# Editing a minibinder against uroporphyrinogen-III synthase

The starting design is a helical minibinder of 64 residues with no well-defined placement on its target, a uroporphyrinogen-III synthase from Oxalobacteraceae. All structures here are computed rather than measured, so every effect on binding is a prediction.

Target sequence: MPRPVVLTRPIAQAEPLASRIRALGREVEVLPLLDISPLPDQAPLREALASLASYQLAAFVSPNAIDAAFAHIRRWPPGLQAAVVGEASRQALLAQGVPASLIASPADPAHSDTEHLLQALDLPALRGAKVLIVRGESGRELMADSFRAAGAEVTVLPSYRRAVPQMTPALAARLTELAATPADWIITSSEALRGLVGLLKELNKLTIVAMLQHHHLIVPHSRIAETARDLGFPNVTLTGSGDERVLAALQSRP

Starting binder: DEDDFDLFLGAFKFFRYEMRQKGESYSSESVREFFESDSDFRSMLENEEFRKFFESFLDRLDKQ

Structure prediction before any mutation:
Amino acid sequence: MPRPVVLTRPIAQAEPLASRIRALGREVEVLPLLDISPLPDQAPLREALASLASYQLAAFVSPNAIDAAFAHIRRWPPGLQAAVVGEASRQALLAQGVPASLIASPADPAHSDTEHLLQALDLPALRGAKVLIVRGESGRELMADSFRAAGAEVTVLPSYRRAVPQMTPALAARLTELAATPADWIITSSEALRGLVGLLKELNKLTIVAMLQHHHLIVPHSRIAETARDLGFPNVTLTGSGDERVLAALQSRP
Amino acid sequence: DEDDFDLFLGAFKFFRYEMRQKGESYSSESVREFFESDSDFRSMLENEEFRKFFESFLDRLDKQ
């Protein structure tokens, strides 16, 4: 029997890939390692986005940030540049009707990070510019710090909540069951990997940790692979971003 | 048992990563407390060879 595949994305985002993996004859388990939810109070988000036209650039850190913001944006202001670091976010902006000519993203899709986004921007023009960064409620300040270092007047706008799932007896039993049979785990963010670590810490069973450390991790970025190896996961495949690369890696064998 | 040594070393990497993320230092005492709270690990300590390895590991931590 081929090894099961574990998807760690939120359920709504996992299902398209899960269907494709099942079509390859693999069993798929979905274990979301991050819960994505709306902010409980939408008024600050709505009020900030009412002034969207006052900015020279609006950066979105993820498709989740785009989805949350566009619940409150009826029209994209003419001439406002949008910035994203990855192809999924670029496609989300296009789907919302942002003209392609107004979207800045890294020139090479294989380099989906803030440094390469900044290379795609006219940094001297950002000095003194008002920049809005739409992101999750918590997270790293790297993008904001990078734009500030370029001389921008940065406003950070939280737009969605991200949390590790709460431990329940059902989740504990699920992790124990998954640990018992070697699997291929698709982990697409450092936060998801840290979510797994947090759940394992709450479970507090060293044998389960050790069993999972023998599973295979499939990750899109070198920073996630490095973290996984630091955590004692020796079996890591680095694919690059995108579902097509995940599917190719699953077909290449262990 | 070789599997027990590998299990401990992997679990120690997990513990070490957690301490780095919290910005916390650790000692032989905190490592002992963390590992000896686990019943499966306590069962591993019944093996004399593994127990001597574990105590030596803790001694090396104290000398860093």

Residues numbered up to 64 are the binder's, and higher numbers are the target's. Each trial edits the incumbent, the best design so far, and is compared with it.

## Phe14→Ala and Phe35→Glu

Phe14 in helix 1 and Phe35 in helix 2 have no dependable contacts to begin with. Replacing both seems to hurt predicted binding. The binder still finds no clear position, so contacts offer no explanation.

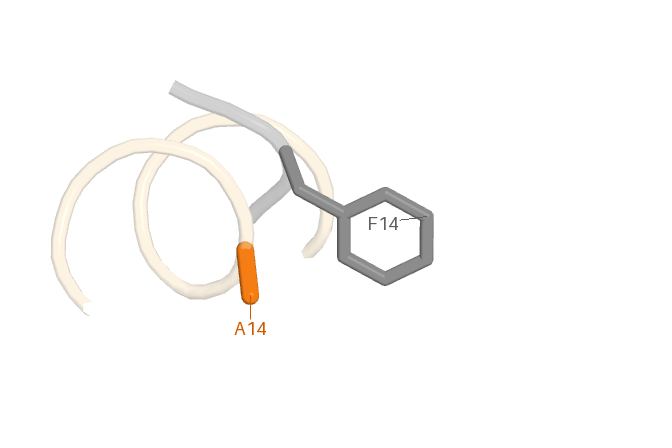
Phe14→Ala, with no target residue near enough to draw; close-ups show old side chains in gray, new ones in orange and target residues in blue. These views use one predicted model apiece and draw its polar contacts as dashes; the text counts only contacts that most of the models share.

## Phe14→Ile

This edit swaps only Phe14, which has no established partner, for a branched aliphatic residue. It helps predicted binding greatly and is carried forward. The binder now docks, with Ile14 against target Val197, Leu200, Lys201 and Leu231. Isoleucine probably fits this largely nonpolar patch better than a broad ring does.

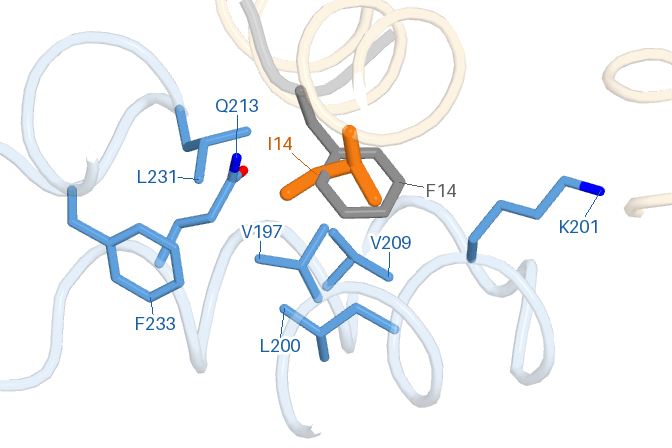
Phe14→Ile among target Val197, Leu200, Lys201 and Leu231.

## Phe35→Val

Phe35 now rests on target Leu206. Grafting valine onto the incumbent here loosens its predicted grip. Val35 makes no lasting contact and is probably too short to reach. Elsewhere, Ile14 loses target Leu200 and Phe15 loses Lys201, and new contacts, including a salt bridge from Glu18 to Lys201, do not compensate.

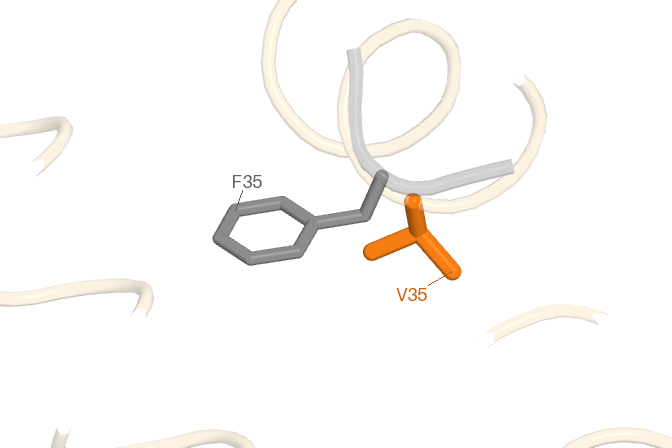
Phe35→Val, with no target residue near enough to draw.

## Lys13→Tyr and Tyr17→Arg

In helix 1, Lys13 touches target Leu231, while Tyr17 spans Arg194, Val197, Thr227 and Leu231. Predicted affinity following these edits turns out far lower, and the binder loses its defined position. Arg17 might be repelled by target Arg194, but either edit could be responsible.

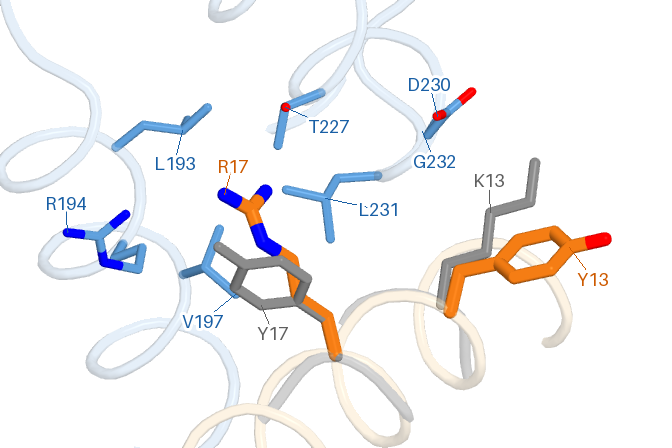
Lys13→Tyr and Tyr17→Arg near target Arg194, Val197, Thr227 and Leu231.

## Tyr17→Glu

Here Tyr17 alone changes, at the same patch between target Arg194 and Leu231. The variant sharply reduces predicted binding and has no reliable placement. Although glutamate could in principle pair with Arg194, the patch appears to need the broad surface of a ring.

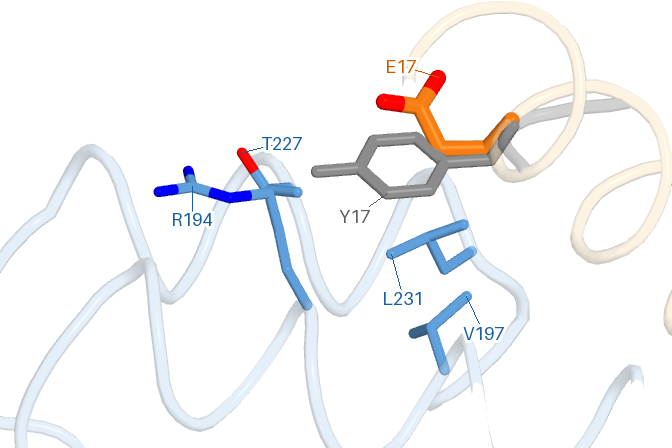
Tyr17→Glu beside target Arg194, Val197, Thr227 and Leu231.

## Phe34→Glu

Phe34 in helix 2 lies against target Lys201 and Asn204, with a backbone hydrogen bond to the latter. The change seems to hurt modeled binding. Glu34 keeps no stable contact, and helix 1 loses some packing despite new salt bridges from Glu18 to target Lys201 and Arg20 to Asp230. The ring probably serves the lysine's hydrocarbon stem better than an acid serves its charge.

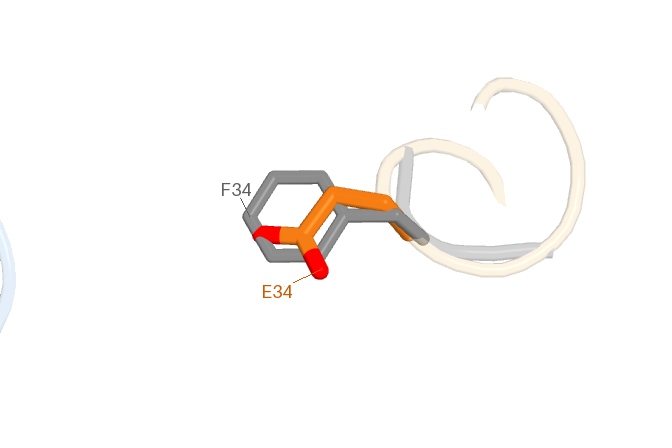
Phe34→Glu, with no target residue near enough to draw.

## Ile14→Lys

Ile14 sits among target Val197, Leu200, Lys201 and Leu231. Lysine here badly hurts predicted binding, and the binder no longer settles in one place. The likely cost is burying a positive charge among nonpolar groups, next to another lysine.

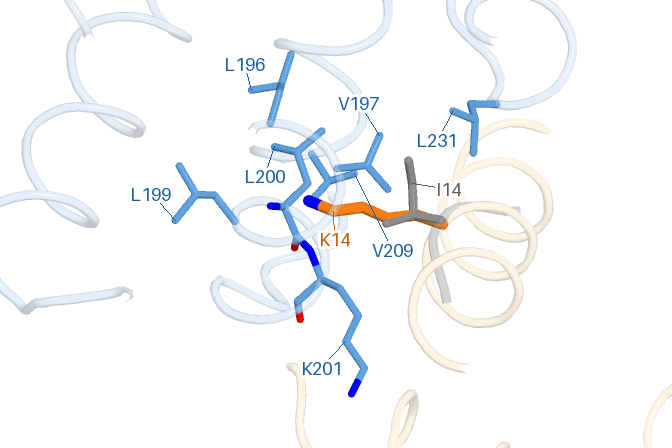
Ile14→Lys among target Val197, Leu200, Lys201 and Leu231.

## Tyr17→Trp and Gln21→Tyr

Tyr17 covers the patch from target Arg194 to Leu231, and Gln21, a turn further on, only grazes Arg194. Grafting both edits onto the incumbent leaves its predicted grip about unchanged, and neither is kept. Trp17 retains the tyrosine's partners, suggesting that another large ring can do the job. Tyr21 packs against Arg194 and hydrogen-bonds to it, but Glu18 loses target Val197 and Gly198, perhaps offsetting the gain.

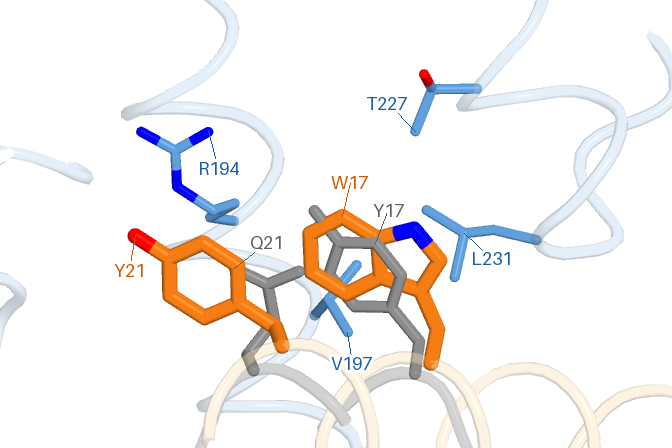
Tyr17→Trp and Gln21→Tyr with target Arg194, Val197, Thr227 and Leu231.

## Tyr17→Leu and Asp40→Ser

Tyr17 is the ring over target Val197 and Leu231, and Asp40 in helix 3 touches and hydrogen-bonds to Thr207. Predicted affinity following the pair turns out much lower, with no clear docking position. This fits a need for an aromatic at 17, although Ser40 could also be to blame.

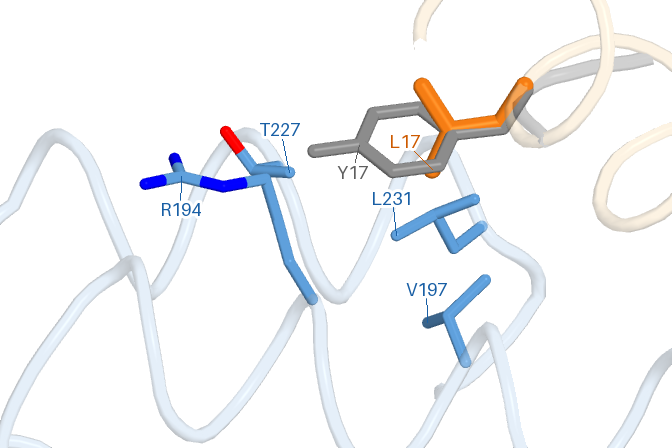
Tyr17→Leu near target Arg194, Val197, Thr227 and Leu231.

## Phe15→Lys

Phe15 in helix 1 leans on target Lys201. The variant greatly reduces predicted binding and leaves the placement uncertain. Like charges may repel here, and the lost ring may also have supported the binder's own fold.

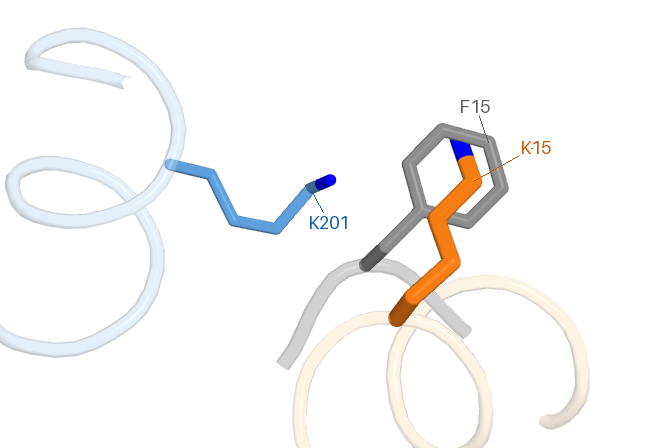
Phe15→Lys beside target Lys201.

## Glu18→Val

Glu18 in helix 1 lies against target Val197, Gly198 and Lys201. In the model, the change seems to help a great deal, and it joins the incumbent. Val18 touches Val197 and Lys201. A small nonpolar side chain probably covers the valine and the lysine's stem without the cost of stripping water from a carboxylate.

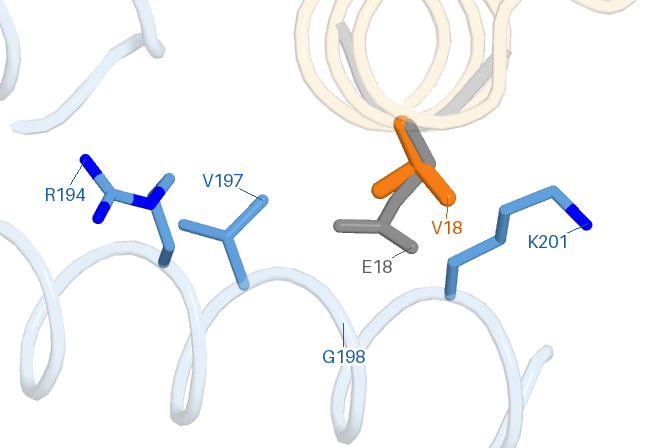
Glu18→Val with target Val197, Gly198 and Lys201.

## Asp40→Asn

Asp40 hydrogen-bonds to target Thr207, and asparagine has a similar shape without the charge. The swap hurts predicted binding. Asn40 only brushes Thr207, though Phe41 picks up target Leu206. The carboxylate is likely the better hydrogen-bond acceptor here.

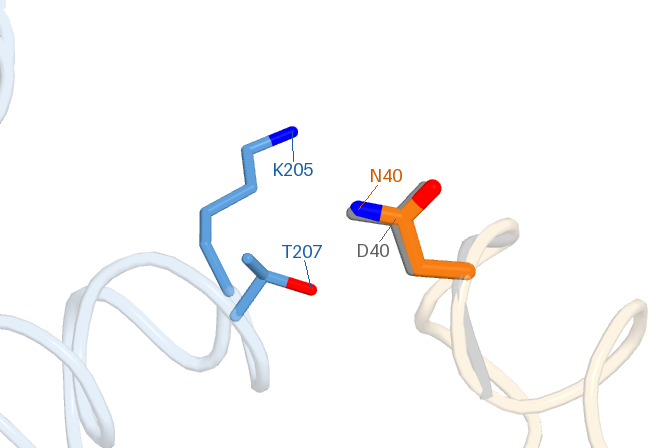
Asp40→Asn near target Lys205 and Thr207.

## Lys13→Ala and Ser37→Asn

Lys13 touches target Leu231, and Ser37 in helix 2 hydrogen-bonds to the loop residue Asn204. Grafting these edits onto the incumbent loosens its predicted grip. Ala13 still meets Leu231, whereas Asn37 hardly reaches Asn204. The missing hydrogen bond is a plausible cause, but the edits are not separated.

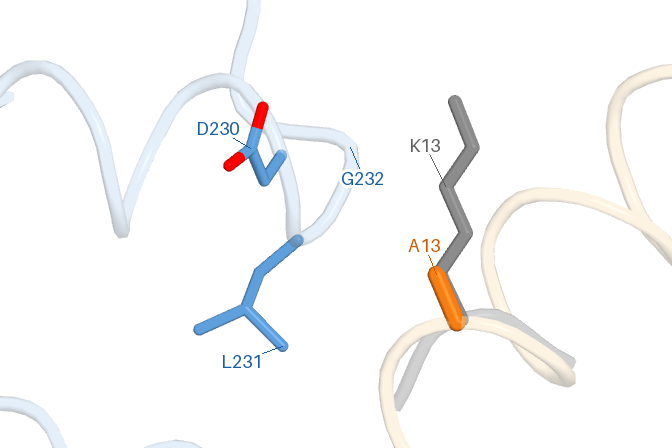
Lys13→Ala near target Asp230, Leu231 and Gly232.

## Lys13→His

This time Lys13, on target Leu231, changes alone. Predicted affinity turns out far lower. His13 still touches Leu231, while target Leu206 gains Phe41 and loses Leu7. These small shifts do not explain so large a drop.

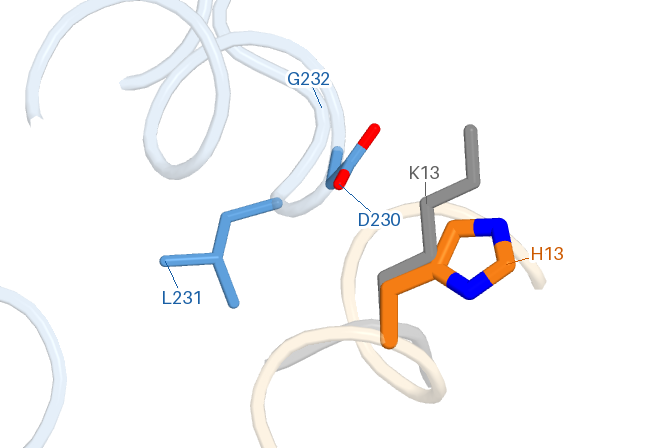
Lys13→His near target Asp230, Leu231 and Gly232.

## Leu7→Ile and Phe34→Tyr

Leu7 in helix 1 meets target Leu206 and Ala210, and Phe34 lies on Lys201 and Asn204. The variant improves predicted binding, and both edits are carried forward. Both positions keep their partners, Tyr34 adds a hydrogen bond to the Lys201 backbone, and Ala11 and Phe41 reach Leu206. The added hydroxyl is a likely contributor, though this trial cannot divide the credit.

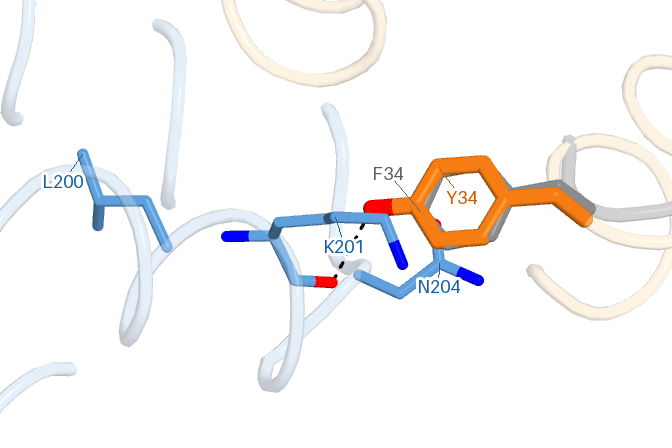
Phe34→Tyr with target Leu200, Lys201 and Asn204.

## Val18→Lys and Asp40→Ser

Val18 covers target Val197 and Lys201, and Asp40 bonds to Thr207. The pair seems to hurt modeled binding severely, leaving no dependable placement. Lys18 would bring a positive charge beside Lys201, but Ser40 also featured in an earlier large loss, so the cause is unresolved.

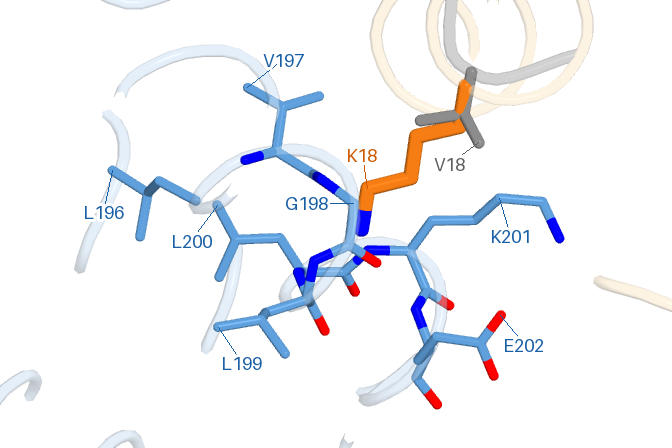
Val18→Lys near target Val197, Gly198 and Lys201.

## Ile7→Met and Phe41→Val

Ile7 touches target Leu206 and Ala210, and Phe41 in helix 3 also meets Leu206. Together the edits make little difference to predicted binding and are not kept. Both new residues hold those contacts, and Met7 adds target Thr207. Ser39 and Asp40 gain polar links to target Lys205, and Tyr34 gains one to Asn204, while Ala11 and Phe35 leave Leu206. The gains and losses may cancel.

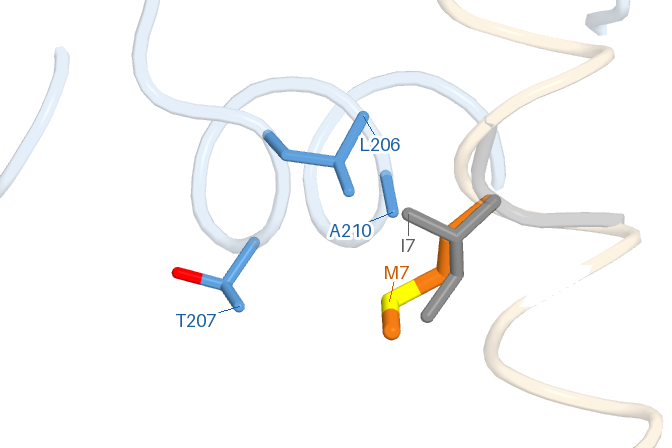
Ile7→Met with target Leu206, Thr207 and Ala210.

## Ile7→Leu

This edit returns Ile7, on target Leu206 and Ala210, to its original identity while retaining Tyr34. It leaves the predicted grip essentially unchanged, and the incumbent stays. Leu7 has the same partners, although Ala11 loses Leu206. Tyr34 therefore probably supplied most of the earlier joint gain.

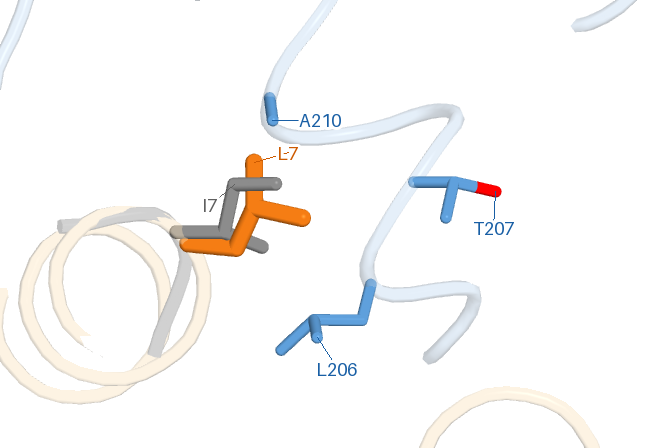
Ile7→Leu with target Leu206, Thr207 and Ala210.

## What this target wants from a binder

The best design carries Leu7→Ile, Phe14→Ile, Glu18→Val and Phe34→Tyr. It has a well-defined modeled interface and is predicted to bind far better than the start.

Final binder: DEDDFDIFLGAFKIFRYVMRQKGESYSSESVREYFESDSDFRSMLENEEFRKFFESFLDRLDKQ

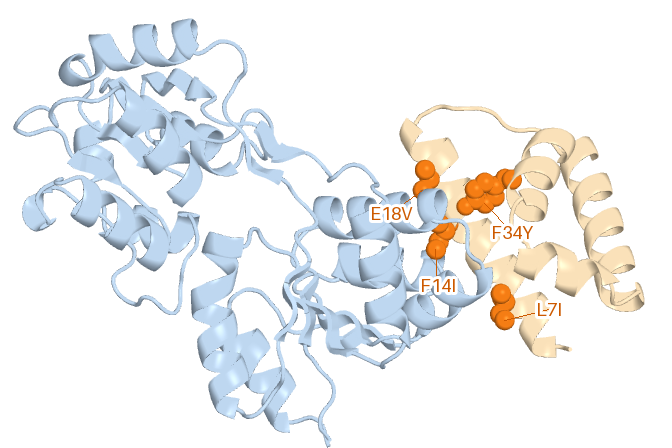
The whole final complex, with the target pale blue, the binder pale orange and side chains that differ from the start as orange spheres.

The predictions favor nonpolar cover from helix 1 over target Val197, Leu200, Leu231 and the stem of Lys201. That means branched aliphatics at binder positions 14 and 18, phenylalanine at 15 and a large aromatic at 17. Around target Leu206 they favor keeping Phe35, while position 7 accepts leucine, isoleucine or, in the one pairing tried, methionine.

They also favor specific hydrogen bonds around this core: Tyr34 to the target's Lys201 backbone, Asp40 to Thr207 and, less certainly, Ser37 to Asn204.

They disfavor lysine at 14 or 15, glutamate at 17, 18 or 34, and histidine in place of Lys13. Although target Arg194 and Lys201 are positively charged, the models prefer packing against them to placing acids alongside.